Fitting a helical minibinder to a charged helix and a proline-rich loop

The chemical problem at this site is to satisfy two kinds of surface at once. The target, a DUF3795 domain-containing protein from unclassified Chloroflexota, presents a helix crowded with charged side chains next to a loop of glycine, serine and proline. Charged groups need partners to repay the cost of shedding water, whereas such a loop offers mostly backbone atoms and small nonpolar rings.

The target sequence is: MAEMMARCGYKCSLCLIYRENLKEDPKNRRRFRDGVDKYYGDKLTLEECYCDGCMTDDSEDPVLVTKDCEVRPCAIARNIENCAYCVEYPCQTIKRKFVERPKVEEKYGSPIPEQAYRLFVMPYESKRTLDTIRGKTKRKYVG

The starting binder, a 77-residue minibinder, is: SLEALEAYLESEAAEVDAILEEIDAAIKAKLKGEESSLSGYSLAELYAMRDTYQNIYDSLKDTLYDVEDLIAAEKAQ

Folding the sequences together gives this model.
Amino acid sequence: MAEMMARCGYKCSLCLIYRENLKEDPKNRRRFRDGVDKYYGDKLTLEECYCDGCMTDDSEDPVLVTKDCEVRPCAIARNIENCAYCVEYPCQTIKRKFVERPKVEEKYGSPIPEQAYRLFVMPYESKRTLDTIRGKTKRKYVG
Amino acid sequence: SLEALEAYLESEAAEVDAILEEIDAAIKAKLKGEESSLSGYSLAELYAMRDTYQNIYDSLKDTLYDVEDLIAAEKAQ
Repeated sequence: MAEMMARCGYKCSLCLIYRENLKEDPKNRRRFRDGVDKYYGDKLTLEECYCDGCMTDDSEDPVLVTKDCEVRPCAIARNIENCAYCVEYPCQTIKRKFVERPKVEEKYGSPIPEQAYRLFVMPYESKRTLDTIRGKTKRKYVG
Repeated sequence: SLEALEAYLESEAAEVDAILEEIDAAIKAKLKGEESSLSGYSLAELYAMRDTYQNIYDSLKDTLYDVEDLIAAEKAQ
């Protein structure tokens, strides 16, 4: 399977509300709404639980779940695929988007079930993903 | 009716969620060295219990989601 990665390092191919995952199982929309409420306290409407993926070209007028994302326009302006290729990495902008299991569990108040981790945390653990790409080579991550 | 089934599944899911909250509270307490309503269970037992009830809860929610989609489909016709 081809990985689909956002400019911030989120793995869209693992995100329940990425358009291809919603086509595969429409119940993923409700799973996402209820899961982010339970583990993050985030209150989203069902309509808001949808994403075309931030790598979708602007000419397609993509619907993105993060409405005020600062990373996407920055990556586009710098003509880089994702933040691992940016000389400023890790800047304060990308640091605000990092999701880390220990911090999620601290806010939640206990260890979370492994299936909840795989659905609601692991797709968004972008620091690990971006650091790995950066450590291998800045010039080779193109696609 | 589909609406009656929806209400039943919501009630059952709420009951299982309350059990999960009690288990989570017991896990939190045991990690802090504190007593809880479930102090007689080891941490390993509490994790196993949470897995069991989480599977039950997830199954109920998946069924509930199917029923909600059927209700929505009927309204769109």

Every structure and binding outcome here is computed, not measured. Each mutant is made from the working design, the best so far, and its replacements are carried forward only if it ranks higher.

We begin with I27→L, K61→V and D66→Y. Binder I27, on the first helix, grazes target P111, while K61 and D66, on the second, form salt bridges with target D34 and K27. What these replacements do, in the prediction, is reduce binding sharply. No reliable pose emerges. Removing two charge pairs is a plausible cause, though the three changes cannot be separated.

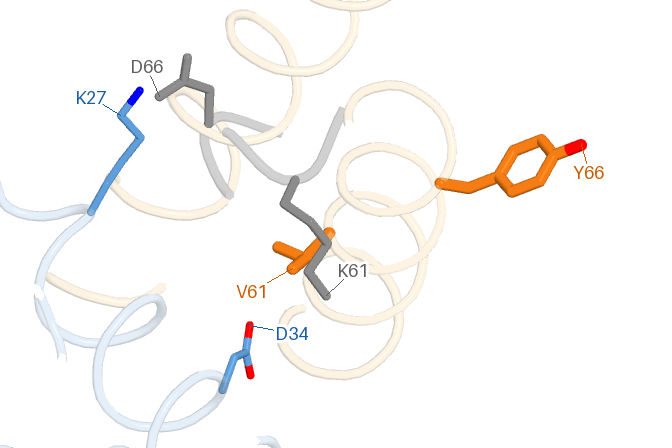
K61→V and D66→Y beside target K27 and D34, with old side chains in gray, new ones in orange and target residues in blue. Here and below, any dashes link polar atoms that lie close in one sampled model; the description keeps to bonds found in a majority of the models.

Next come D24→E, D66→I and K75→R. Binder D24 hydrogen-bonds to target Y108, D66 pairs with target K27, and K75 has no steady partner. With these in place, predicted binding is much weaker than for the working design. The pose is uncertain. Isoleucine cannot pair with lysine, and the longer glutamate may overshoot the tyrosine.

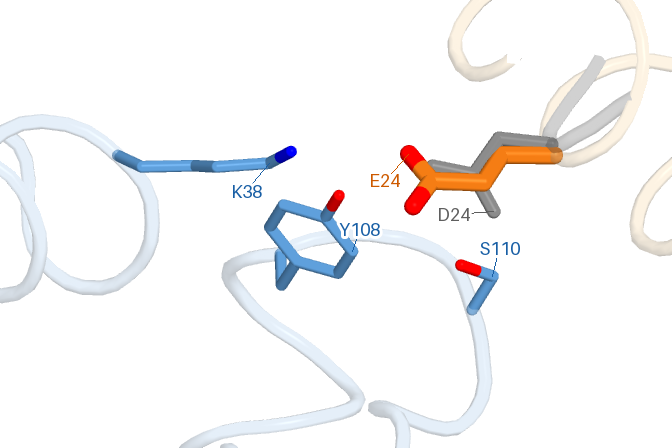
D24→E, overlaid on the earlier pose, with target K38, Y108 and S110.

E68→L changes a second-helix glutamate that forms a salt bridge with target R30. Set against the working design, this mutant is predicted to bind less well. It has no dependable pose. Probably a purely nonpolar side chain is a poor neighbor for the arginine's charged tip.

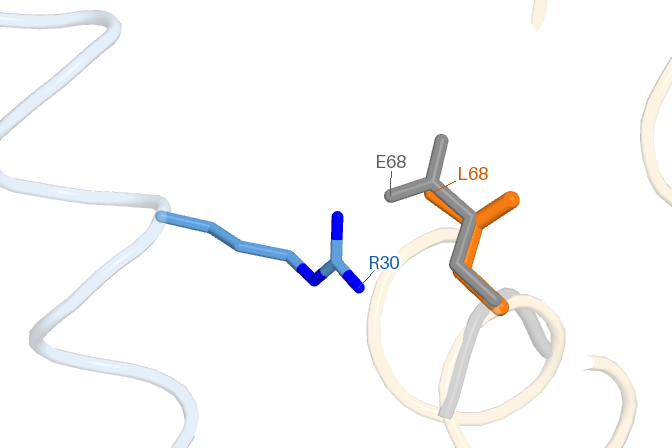
E68→L, overlaid on the earlier pose, with target R30.

Q54→E alters a second-helix residue that only brushes target K38, Y39 and P113. The prediction classes this mutant as affinity-reducing. Its placement is uncertain, and such faint contacts do not explain the loss. Since the shape hardly changes, the added charge is the natural suspect.

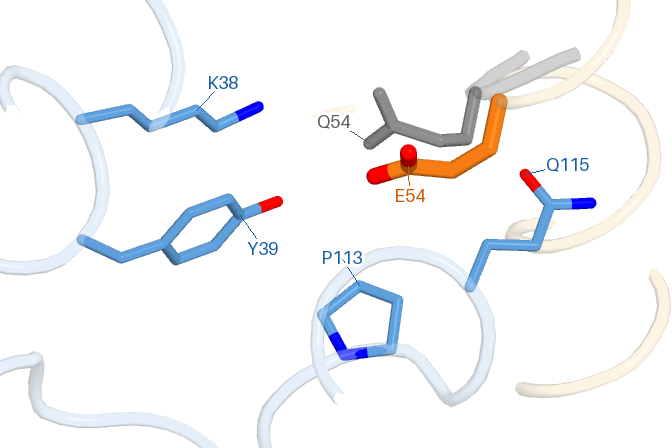
Q54→E with target K38, Y39, P113 and Q115.

Now take K61→M, D62→E and D66→L. Binder K61 pairs with target D34, D62 pairs with target R31 and lies against target K27, and D66 pairs with that same lysine. With these replacements, the binder likely ranks far below the working design. No convincing complex forms. Methionine and leucine supply bulk without charge, which may leave the target's charged helix short of partners.

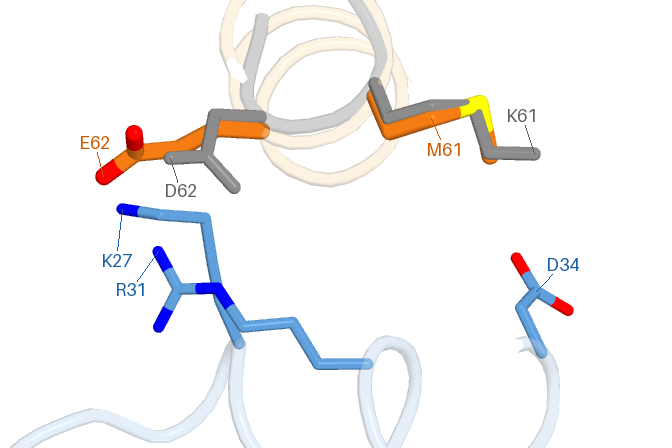
D62→E and K61→M, overlaid on the earlier pose, with target K27, R31 and D34.

Consider D17→N with A72→E. Binder D17, on the first helix, forms a salt bridge with target K38, and A72, on the second, makes no steady contact. What the pair does, according to the model, is boost binding, and it enters the working design. N17 only grazes target K38, and E72 only grazes target R30. These contacts hardly explain the gain, although an extra acid near the arginine could help at a distance.

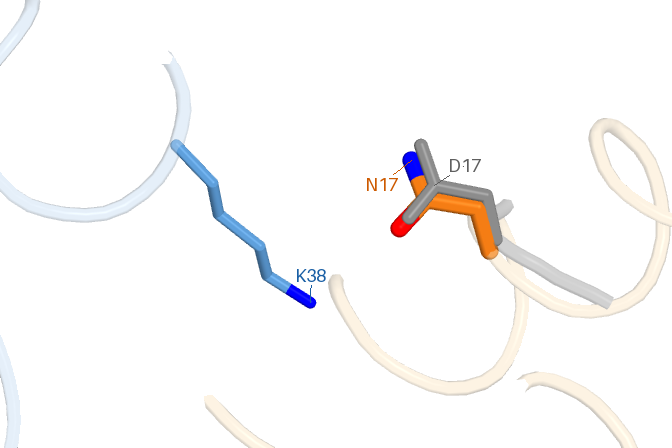
D17→N with target K38.

K28→A shortens a first-helix lysine that rests against G109 and S110 in the target loop. With alanine in place, predicted binding is much stronger, and this mutant becomes the working design. A28 scarcely touches the loop, but binder D24 now lies against target S110 and gains a backbone hydrogen bond with it. Binder N17 gains a hydrogen bond to target K38, while D62 loses its packing against target K27. The long lysine probably kept the helix from settling against the loop, so a contact is not always an asset.

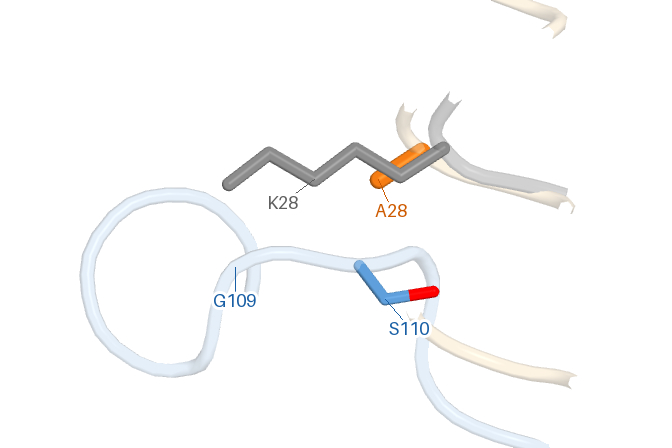
K28→A with target G109 and S110.

The next mutant combines R50→Q, D62→E and E72→Y. Binder R50, on the second helix, hydrogen-bonds to the backbone of target P111 and leans on P113; D62 pairs with target R31; E72 brushes target R30. Compared with the working design, its modelled binding is inferior. Q50 keeps only the P113 contact, Y72 has no steady partner, and binder D24 loses its backbone bond to target S110. There are gains too, including salt bridges from E62 to both target K27 and R31 and a hydrogen bond from binder N55 to target Q115. The lost bonds to the loop may outweigh them.

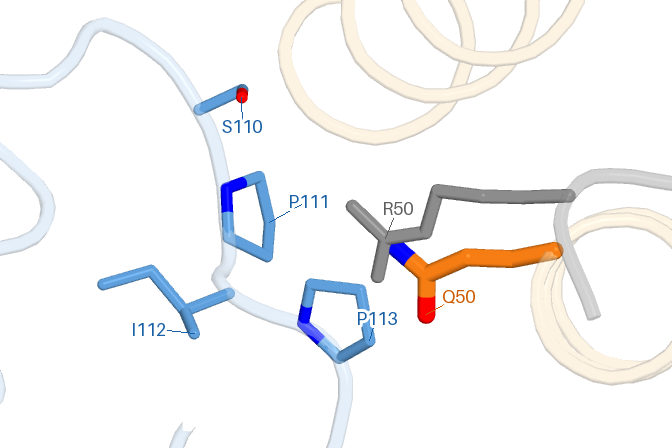
R50→Q with target S110, P111, I112 and P113.

D51→N, Q54→Y and E68→N all lie on the second helix. Binder D51 has no steady contact, Q54 brushes target K38, Y39 and P113, and E68 pairs with and lies against target R30. The prediction classes this mutant as affinity-enhancing, so all three are carried forward. N51 hydrogen-bonds to target Q115, Y54 packs against that glutamine, and binder D62 adds a salt bridge to target K27. N68 still rests on target R30 without a salt bridge, so that charge pair is dispensable here. The new hold on Q115 is a likely benefit, but no single replacement can take the credit.

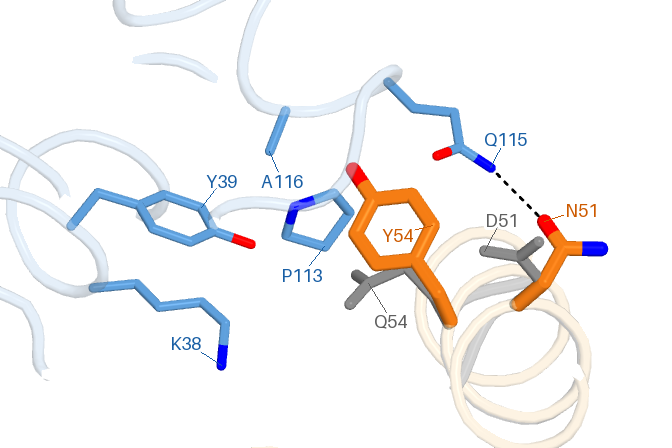
Q54→Y and D51→N with target K38, Y39, P113, Q115 and A116.

N17→E and Y54→Q change the binder's hydrogen-bond partner for target K38 and the ring lying against target Q115. With both, the binder likely ranks far below the working design. No trustworthy pose is found. Losing the ring's broad surface may matter, as may a longer, charged side chain at position 17.

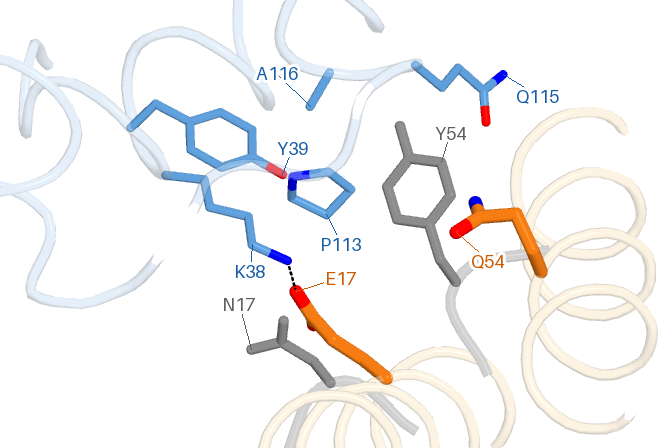
Y54→Q and N17→E with target K38, Y39, P113, Q115 and A116.

Turn to L31→F and Y65→N. Binder L31, on the first helix, sits against target P111. Y65, on the second, spreads across target K27, R30, R31 and D34, hydrogen-bonding to the last. The computed effect is a steep drop in binding, with no settled pose. Asparagine is probably too small to cover the tyrosine's patch, and phenylalanine may crowd the proline.

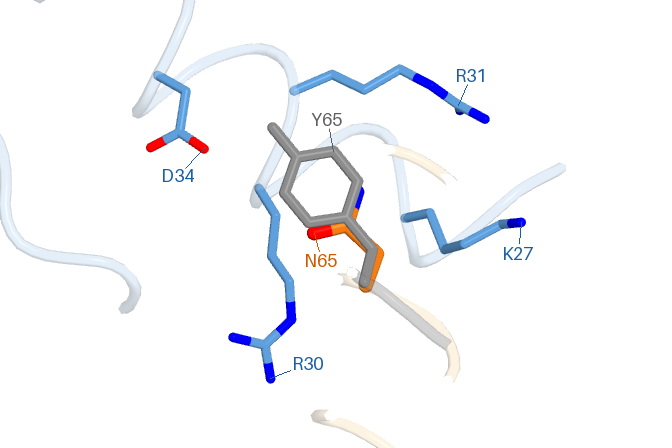
Y65→N, overlaid on the earlier pose, with target K27, R30, R31 and D34.

Y54→E and N68→Q replace binder residues that pack against target Q115 and R30, respectively. With these in place, binding is predicted to be much weaker. Both contacts survive, and Q68 even adds a hydrogen bond to the arginine. However, binder N51 loses its bond to target Q115, and D62 its salt bridge to target K27. Glutamate at 54 has now appeared in two weaker mutants, suggesting that an acid is unwelcome there.

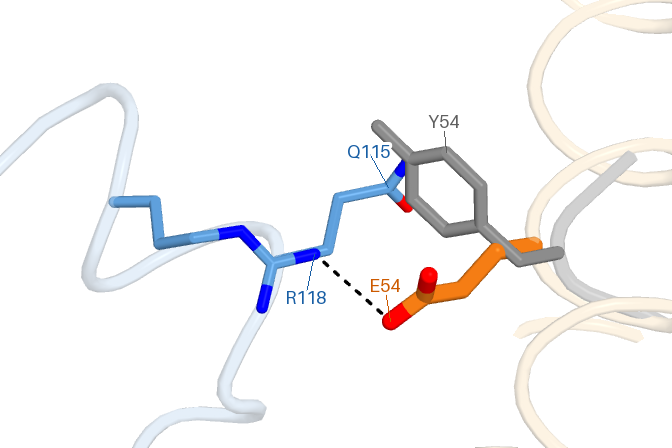
Y54→E, with the old binder overlaid on the new pose, beside target Q115 and R118.

K61→F changes only the binder lysine that lies against target D34 and pairs with it. Measured against the working design by prediction alone, its binding is far inferior. The pose becomes unreliable. An aromatic ring cannot compensate the aspartate's charge, which would also fit the earlier results with valine and methionine.

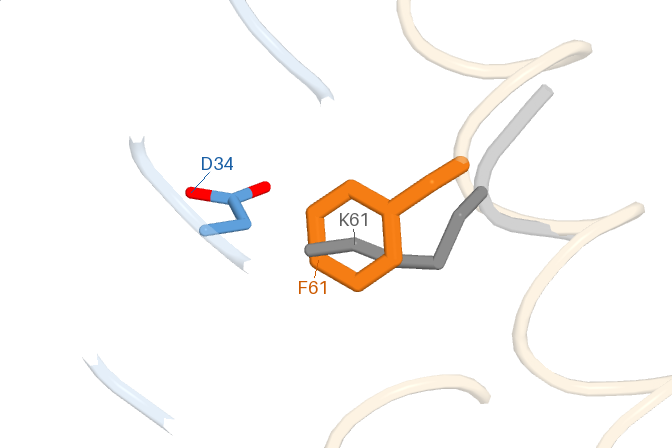
K61→F, overlaid on the earlier pose, with target D34.

D62→S replaces the binder aspartate that bridges target K27 and R31. The prediction classes this mutant as strongly affinity-reducing, and it has no well-defined pose. Serine is polar but short and neutral, so it presumably cannot hold two positive groups together.

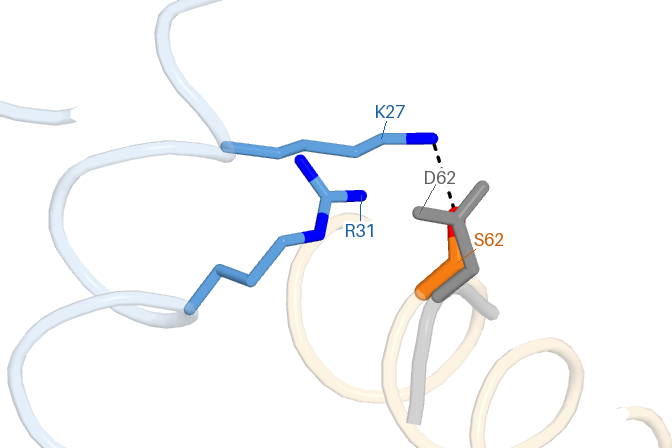
D62→S with target K27 and R31.

Now combine D24→I, K61→Y and Y65→M. Binder D24 hydrogen-bonds with target Y108 and S110, K61 pairs with target D34, and Y65 covers the charged helix while also bonding to D34. This mutant likely ranks far below the working design as a binder. No credible pose remains. Polar anchors are removed from both halves of the site, so the blame cannot be apportioned.

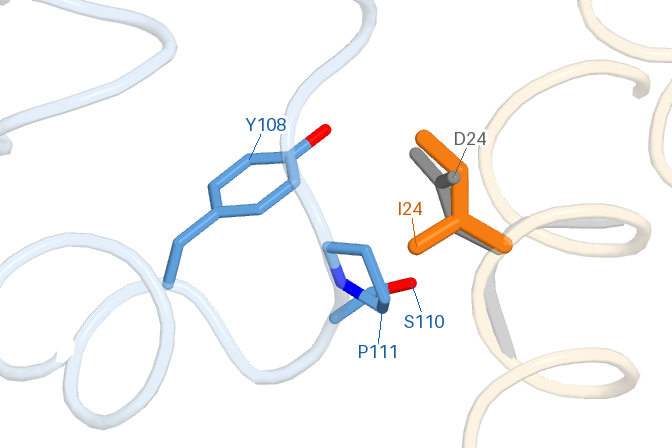
D24→I, overlaid on the earlier pose, with target Y108, S110 and P111.

N51→Y exchanges the binder asparagine that hydrogen-bonds to target Q115. What this does, in the model, is greatly reduce binding. Y51 makes only glancing contact with the glutamine. A compact amide apparently offers a bonding geometry that the long ring cannot reproduce.

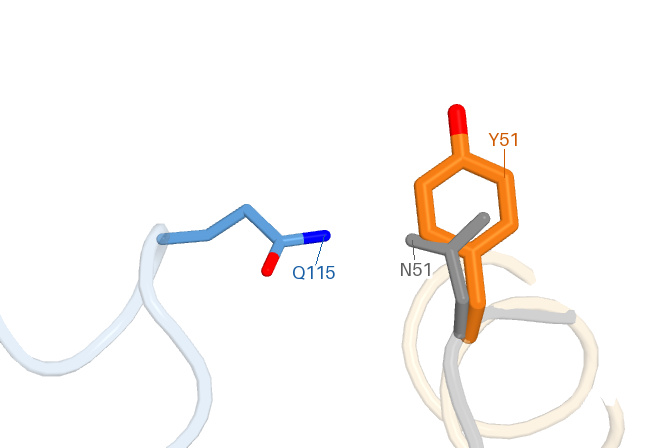
N51→Y with target Q115.

N17→F and R50→E replace the binder's hydrogen-bond partners for target K38 and the backbone of target P111. With both in place, expected binding is much weaker, and the pose is unresolved. Phenylalanine cannot make the lysine's hydrogen bond, and glutamate, like the earlier glutamine, probably cannot stand in for arginine's long reach to the proline carbonyl.

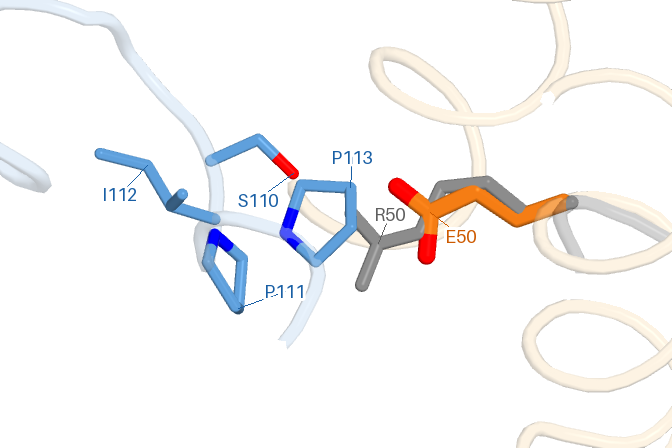
R50→E, overlaid on the earlier pose, with target S110, P111, I112 and P113.

Consider Y47→R, N51→M and Y65→L. Binder Y47, on the second helix, grazes target P111, N51 bonds to target Q115, and Y65 spans target K27, R30, R31 and D34. Set against the working design, this mutant is predicted to bind far less well, with no reliable pose. The side-chain hydrogen bonds from positions 51 and 65 can no longer form, a plausible if unisolated cause.

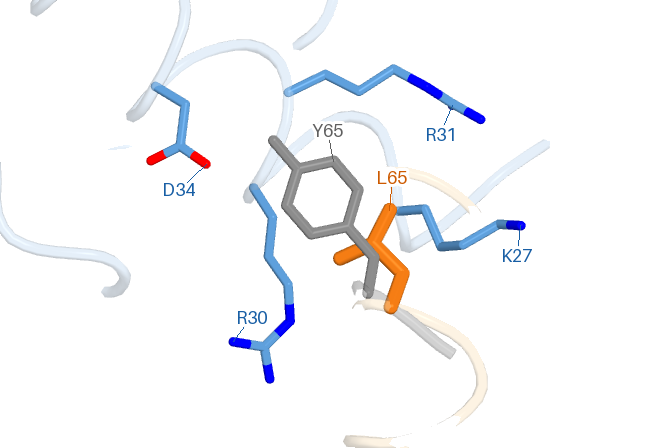
Y65→L, overlaid on the earlier pose, with target K27, R30, R31 and D34.

The best design overall carries D17→N, K28→A, D51→N, Q54→Y, E68→N and A72→E. It is predicted to bind far better than the start, with a confidently modelled interface in which binder E72 now forms a salt bridge with target R30.

Its sequence is: SLEALEAYLESEAAEVNAILEEIDAAIAAKLKGEESSLSGYSLAELYAMRNTYYNIYDSLKDTLYDVNDLIEAEKAQ

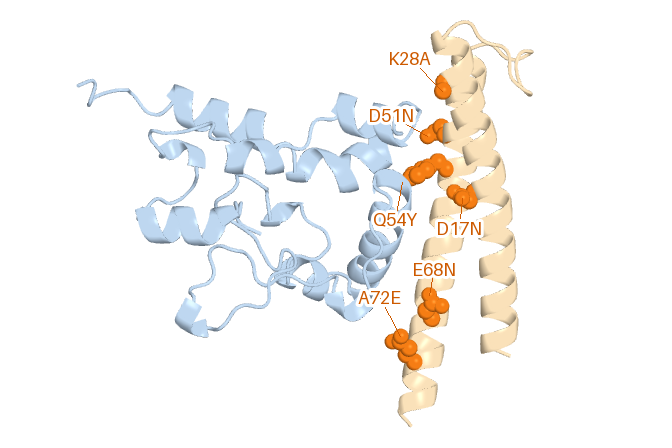
The final complex, with the target in pale blue, the binder in pale orange and side chains that differ from the start as orange spheres.

Along the target's charged helix, the predictions favor matched charges around one tyrosine. Binder K61 meets target D34, D62 bridges target K27 and R31, and Y65 lies across the patch. Binder D66 pairs with target K27, D69 and E72 pair with target R30, and the polar but neutral N68 rests beside that arginine. Binder N17 supplies an amide for target K38.

At the loop, the predictions favor a close approach: a small residue at binder position 28, D24 bonding to target Y108 and S110, I27 and L31 against target P111, and R50 reaching its backbone. Beyond the loop, target Q115 is best served by an amide at binder position 51 and a ring at 54. The clearest things to avoid, from single replacements, are a long lysine at 28, a bulky ring at 51, an acid at 54, loss of charge at 61 or 62, and leucine at 68. The preferences at 17, 24, 50, 65 and 66 are less certain, because those positions change only alongside others.